Antibody Fv variants against a bacterial nuclease

The target is a bacterial nuclease, or possibly one domain of it. Its site combines helical faces with nearby loops and strands, mixing exposed hydrophobic side chains with charged ones.

Target sequence: MREKQIEQKLVKEIKKLNGLCLKLTCPGFAGMPDRLILLPTGRIGFVEVKRKGEKPRPIQITRHKLLKSLGFKVYVLDDEKQIKEVIRNILGGDA

Starting Fv: VH: QVQLQESGPGLVKPSETLSLTCTVSGFSVSEADWHWVRQAPGKGLEWLGVINPSLNTNYNTPFTSRLTISVDTSKNQFSLKLSSVTAADTAVYYCARDDLFSLDHWGQGTLVTVSS VL: EIVLTQSPDFQSVTPKEKVTITCRASQSVEDPLHWYQQKPDQSPKLLIKHADTLVSGIPSRFSGSGSGTDFTLTINSLEAEDAATYYCQQYLQYPVTFGQGTKLEIK

Modelled complex:
Amino acid sequence: MREKQIEQKLVKEIKKLNGLCLKLTCPGFAGMPDRLILLPTGRIGFVEVKRKGEKPRPIQITRHKLLKSLGFKVYVLDDEKQIKEVIRNILGGDA
Amino acid sequence: QVQLQESGPGLVKPSETLSLTCTVSGFSVSEADWHWVRQAPGKGLEWLGVINPSLNTNYNTPFTSRLTISVDTSKNQFSLKLSSVTAADTAVYYCARDDLFSLDHWGQGTLVTVSS
Amino acid sequence: EIVLTQSPDFQSVTPKEKVTITCRASQSVEDPLHWYQQKPDQSPKLLIKHADTLVSGIPSRFSGSGSGTDFTLTINSLEAEDAATYYCQQYLQYPVTFGQGTKLEIK
């Protein structure tokens, strides 16, 4: 499964919830996740989209750890079947 | 047009296993999460459990030891088995499709009576 | 487990009136709160998803609102066909739970 197909599905599902799935670009700060997810009411998560079975690059792992240490939710998504649970977790379902 | 249809025995003896099948048409059973929900006569809706495309399940707490939900992709069906039934398990049983946390398509329901 | 408590349990209403049904959650449920209509001897039918989104094909007299722990289903001009039992449902946490239901009858 191609990374672009998974990403497109994620964007579509977030839009159904009146959310934003923004492409995140941070010049000078490499390895940030691909997508910033904003959901009502004030829910935030970061998502790194990968091809099936592909792992984050070392710099991405470093950024993910940094974001988590700051208290943010960060997920790696390599299968569209994961999207629903990632969304539920961002909304606070696993707390 | 997605359609769901429950099928199975309408009468089950106490202590036996209740077994139901939901046949899905117009949609692939491998493309969504699928739920079982029941309703005892004159009572409200009770969630039983869900199975996802990766075949992971979540069951309501009272049913964790008795309930099995499974999928048969070759027949485009999913199924419920509830073991060791009692009269308290008499209910209308519904199957339903999950679309991003909401249950957007339901079967017509099938009454199962547990009686000796 | 998130308990959903609906109010009222039962209401007898006149056609054309505005009807309000409430659902209170035992803890915060933000988005995955849904409303279903069940007419006698029928399966439930999804009306409102994600607190406030009207499902395609449902009459515009139905609306939903709320956030956190307090949610409302409103029927702005009741029709005779709206006599049914209404359920709220949360899917934020497992187990998925329903409210106890609110039965509407026509006077």

Every structure and binding effect here is a model's informed guess, and none is measured. Binder residues carry H: for the heavy chain or L: for the light chain, and target residues have no prefix. Numbering is sequential along each chain, not by an antibody scheme.

The helices contribute E13, K16 and L17, along with E80, K81, K84, E85, I87, R88 and L91. Beside them lie P40, T41, R43, G92 and G93. In the starting design, H:D33 and H:D98 form salt bridges with K84.

Mutant 1 combines P to I at position H:53, in CDR-H2, with D to F at position L:31, in CDR-L1. The proline rests on K81 and the aspartate on L91. What the pair does, basically, is boost predicted binding by a wide margin, and this becomes the running best. H:I53 stays on K81, while L:F31 spans L17, P40 and L91. A ring probably suits that nonpolar patch better than a carboxylate, though neither mutation can take the credit alone.

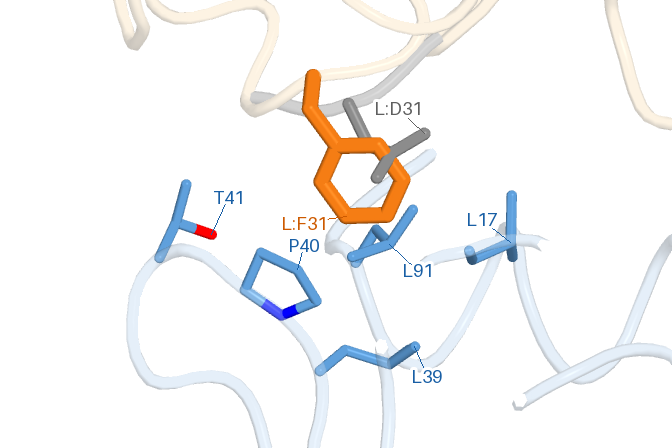
D to F at position L:31 near L17, P40 and L91, with the old side chain gray, the new one orange and the target's residues blue. Only one of the repeated predictions is pictured each time, with dashes for its possible hydrogen bonds; the text follows the consensus of the predictions, so the two can differ.

Mutant 2 has F to P at position H:101, in CDR-H3, and Y to L at position L:94, in CDR-L3. The phenylalanine lies against K84, I87 and R88, and the tyrosine against R88. Summed up briefly, the prediction is much worse, and both mutations are dropped. The model cannot place this Fv reliably, so there are no new contacts to read. Proline removes an aromatic surface and constrains the loop, a plausible cause, but the leucine may contribute.

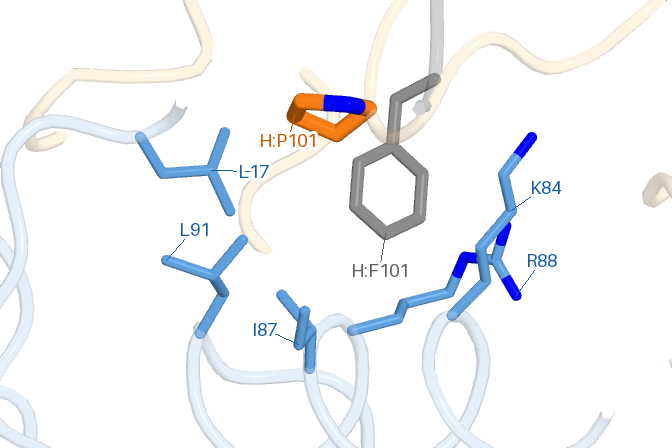
F to P at position H:101, with K84, I87 and R88.

Mutant 3 pairs F to P at position H:101 with E to Y at position L:30, in CDR-L1. The phenylalanine covers K84, I87 and R88, while the glutamate hydrogen-bonds to T41, forms a salt bridge with R43 and touches L91. This variant's predicted affinity sinks far below the running best, which stands. Again no dependable binding arrangement emerges. Suspicion falls on the shared proline, although tyrosine also removes the charge that pairs with R43.

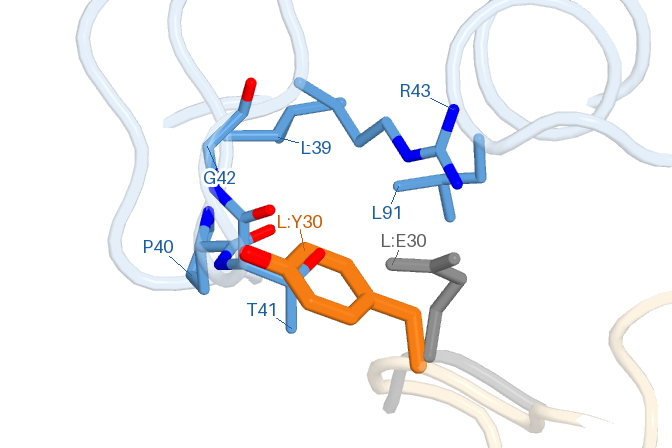
E to Y at position L:30, overlaid on the earlier design's pose, with T41, R43 and L91.

Mutant 4 is Y to N at position L:91, in CDR-L3, where the tyrosine leans on K84 and hydrogen-bonds to it. What this mutation does is improve modelled binding, so it joins the running best. L:N91 gives up K84 and makes a backbone hydrogen bond with R88. L:Y94 also gains a hydrogen bond to R88, while H:D33 comes near the like-charged E85. The smaller residue may let the loop settle against R88, outweighing that repulsion.

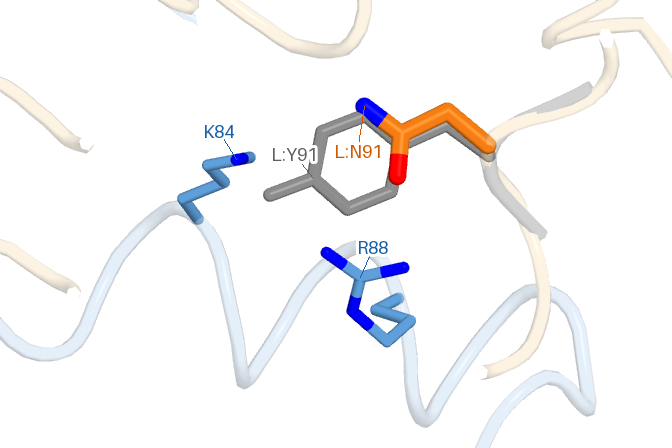
Y to N at position L:91, with K84 and R88.

Mutant 5 carries L to T at position H:100, in CDR-H3, and E to D at position L:30. The leucine contacts K16 and L17, and the glutamate reaches T41, R43 and L91. In short, the computed result is far worse, and neither mutation is kept. H:T100 retains only L17. L:D30 keeps the hydrogen bond and salt bridge but no longer nestles against R43 and L91. Elsewhere, L:P32 leaves L91 and L:H50 leaves L17. Lost nonpolar contact probably outweighs gains such as H:F101 reaching L17, though the two mutations cannot be separated.

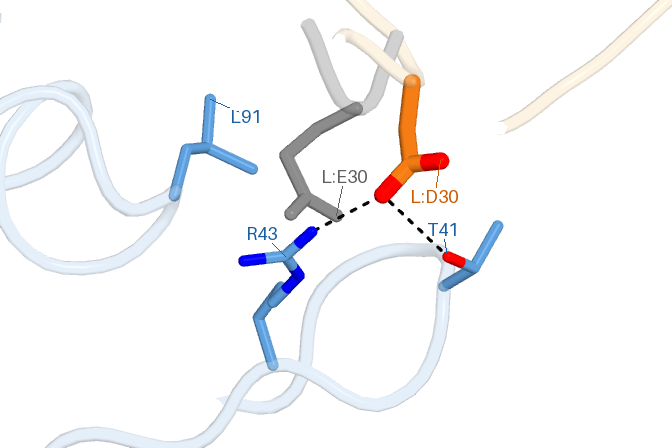
E to D at position L:30, with T41, R43 and L91.

Mutant 6 is F to Y at position H:101, the ring lying on K84, I87 and R88. Its expected affinity falls far below the running best, so phenylalanine stays. The model finds no trustworthy placement for the complex. The only addition is a hydroxyl, which may be costly to accommodate beside I87.

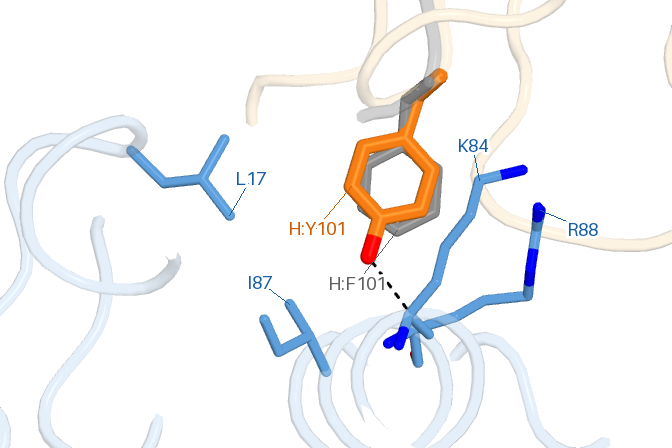
F to Y at position H:101, with L17, K84, I87 and R88.

Mutant 7 is L to V at position L:92, in CDR-L3. The leucine touches L91 and G93 and has a backbone hydrogen bond with R88. What valine does, basically, is cut predicted binding sharply, and it is set aside. The backbone bond survives, but the contacts with L91 and G93 disappear. Valine is probably too short to reach them.

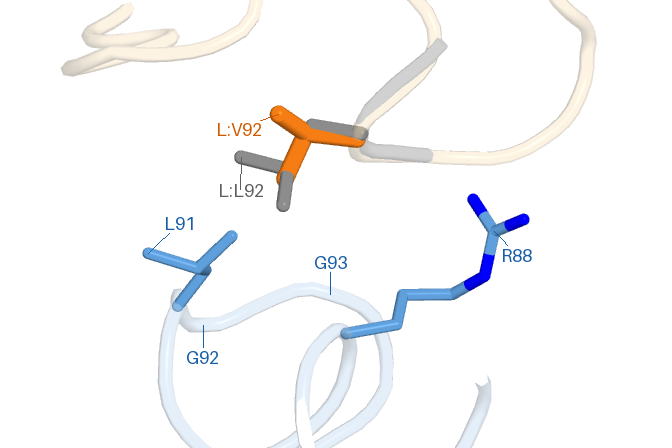
L to V at position L:92, with R88, L91, G92 and G93.

Mutant 8 is P to I at position L:32, in CDR-L1, where the proline sits against L91. In a word, the prediction is better, and the mutation is carried forward. L:I32 still meets L91, and both L:E30 and L:F31 now press against T41. Replacing the rigid proline may let the loop fit more closely while keeping a hydrophobic partner for L91.

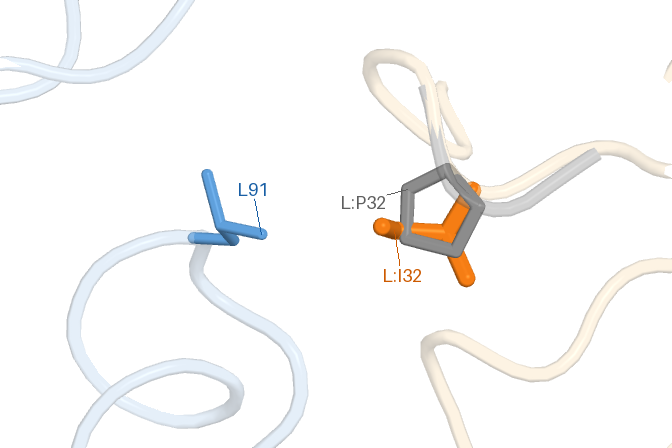
P to I at position L:32, with L91.

Mutant 9 combines F to R at position H:101 with F to L at position L:31. The first ring contacts K84, I87 and R88, and the second L17, P40, T41 and L91. The variant's modelled affinity drops far below the running best, and both rings are retained. Its position on the target is too uncertain to assign contacts. Arginine would bring positive charge beside K84 and R88, a likely penalty, though the leucine's share is unknown.

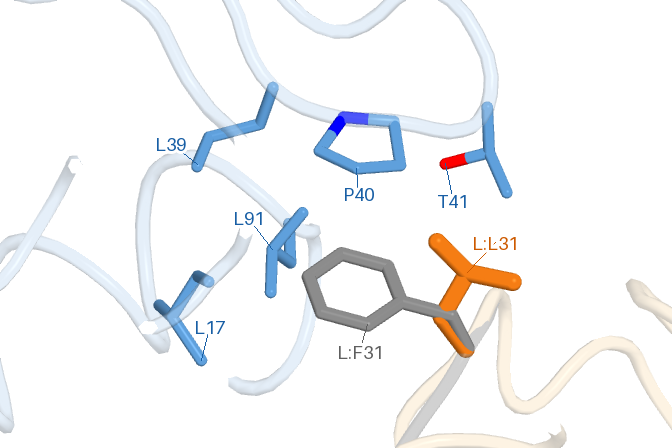
F to L at position L:31, overlaid on the earlier design's pose, with L17, P40, T41 and L91.

Mutant 10 is F to S at position L:31, replacing the ring that spans L17, P40, T41 and L91. What serine does is reduce computed binding, so the running best is unchanged. L:S31 holds no lasting contact with the target, and L:E30 trades its packing against T41 for a hydrogen bond to that residue's backbone. The patch appears to reward a large hydrophobic side chain.

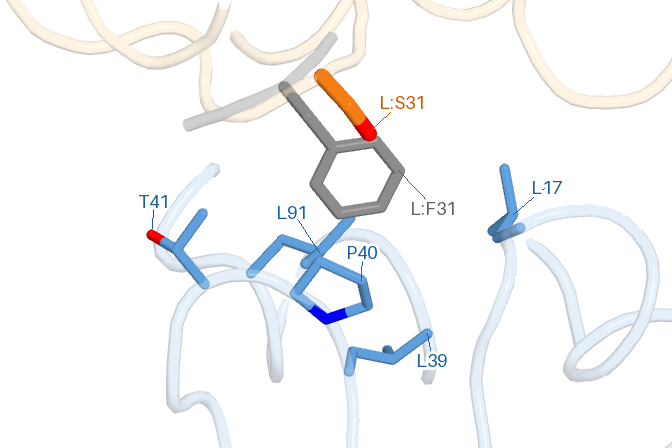
F to S at position L:31, with L17, P40, T41 and L91.

Mutant 11 is N to D at position H:52, in CDR-H2, where the asparagine has no consistent target contact. The one-word summary of the prediction is neutral, and asparagine stays. Aspartate finds no partner either, which probably explains why the added charge matters so little.

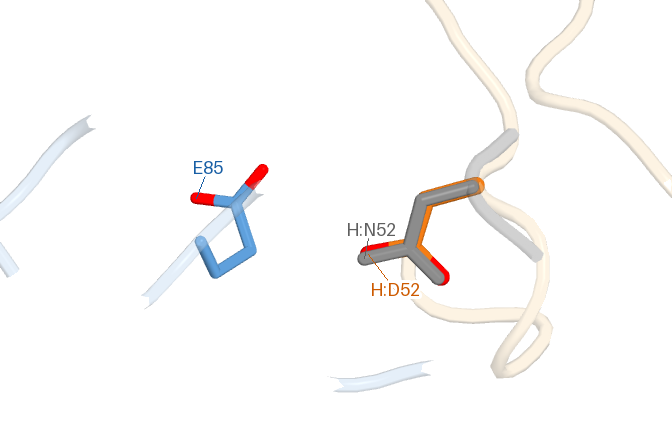
N to D at position H:52, with E85.

Mutant 12 repeats F to Y at position H:101, now with L:I32 present. The phenylalanine still rests on K84, I87 and R88. The variant's predicted affinity sinks below the running best, and it is not kept. This time the complex is interpretable: tyrosine preserves those contacts and hydrogen-bonds to the backbone of K84 and R88. L:N91 gains a hydrogen bond to R88, while H:L100 loses touch with E13. These contacts do not readily explain the decline, though burying the hydroxyl may cost more than its bonds return.

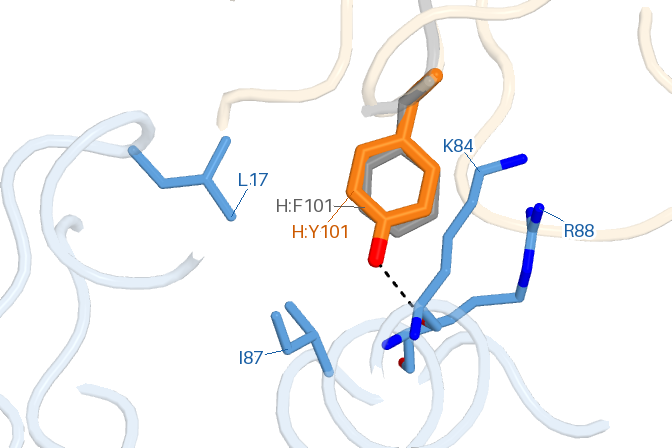
F to Y at position H:101, with K84, I87 and R88.

Mutant 13 is L to Y at position L:92, where leucine meets L91 and G93 and has its backbone bond with R88. What the mutation does, basically, is weaken expected binding, so leucine remains. Tyrosine keeps those contacts, reaches G92 and adds hydrogen bonds to the backbone of L91, G92 and G93. The contacts alone do not account for the loss. Together with valine, this suggests that leucine's size and shape suit the spot.

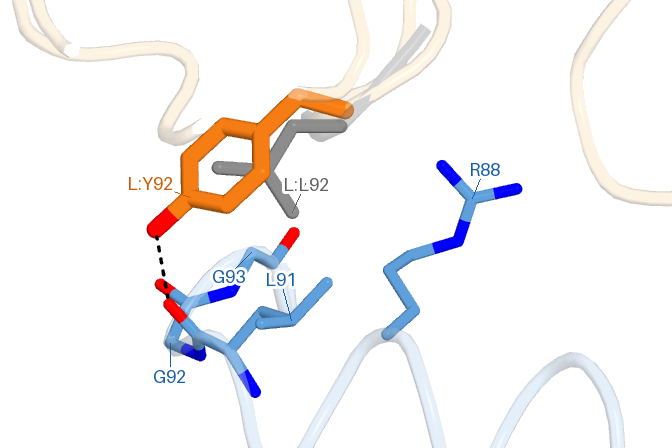
L to Y at position L:92, with R88, L91, G92 and G93.

Mutant 14 is Y to K at position L:94. The tyrosine lies along R88 and hydrogen-bonds to it. In a word, the modelled effect is neutral, and the running best keeps tyrosine. Lysine puts a like charge near R88, while L:Q93 gains a hydrogen bond to the backbone of the target's D94. That bond may offset the loss, or this position may simply contribute little.

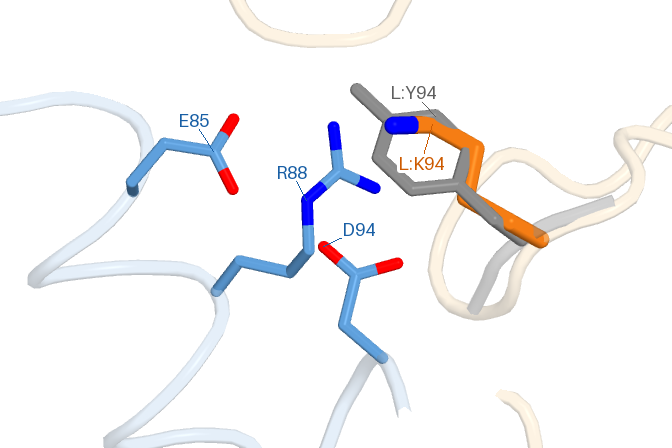
Y to K at position L:94, with the target's E85, R88 and D94.

Mutant 15 is Q to T at position L:93, in CDR-L3, where the glutamine only grazes R88, G92 and G93. Its predicted affinity stays about level with the running best, and it is not adopted. Threonine brushes R88 and G93, and H:L100 loses its contact with E13. Such a peripheral position probably has little influence with either side chain.

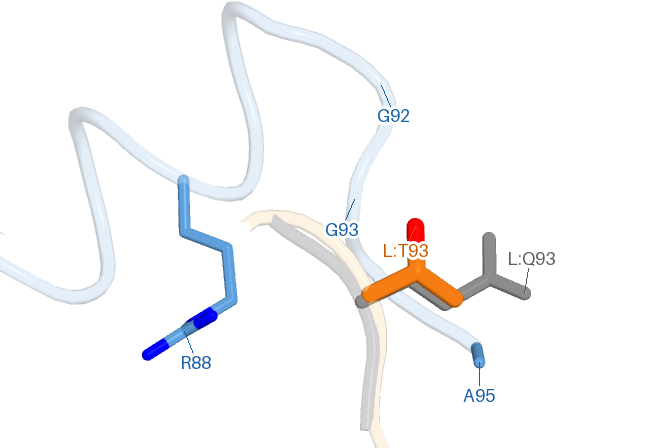
Q to T at position L:93, with R88, G92 and G93.

The overall best is mutant 8, which carries P to I at position H:53, D to F at position L:31, P to I at position L:32 and Y to N at position L:91. It is predicted to bind far better than the start, with a confidently modelled interface.

Final Fv: VH: QVQLQESGPGLVKPSETLSLTCTVSGFSVSEADWHWVRQAPGKGLEWLGVINISLNTNYNTPFTSRLTISVDTSKNQFSLKLSSVTAADTAVYYCARDDLFSLDHWGQGTLVTVSS VL: EIVLTQSPDFQSVTPKEKVTITCRASQSVEFILHWYQQKPDQSPKLLIKHADTLVSGIPSRFSGSGSGTDFTLTINSLEAEDAATYYCQQNLQYPVTFGQGTKLEIK

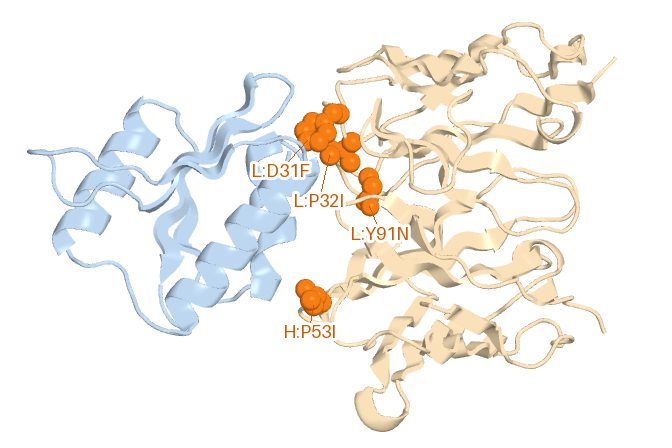
The whole final complex, with the target pale blue, the binder pale orange and the side chains that differ from the start as orange spheres.

Against this target, the predictions favor hydrophobic cover over L17, P40, I87 and L91. The clearest preferences are phenylalanine at H:101 against K84, I87 and R88, phenylalanine at L:31 across L17, P40 and L91, and leucine at L:92 and isoleucine at L:32 against L91. At L:91, the smaller asparagine is favored over tyrosine. Isoleucine at H:53, leucine at H:100 and glutamate at L:30, facing T41 and R43, belong to the favored interface but are tested only in paired mutations. The salt bridges from H:D33 and H:D98 to K84 remain in the final design and are never varied.

The predictions tolerate the substitutions tried at H:52, L:93 and L:94. They disfavor every mutant that replaces H:F101, even with tyrosine, as well as a small polar residue at L:31 and a shorter or bulkier one at L:92. Additional hydrogen bonds do not by themselves improve predicted binding here, and a well-fitted nonpolar side chain often does better.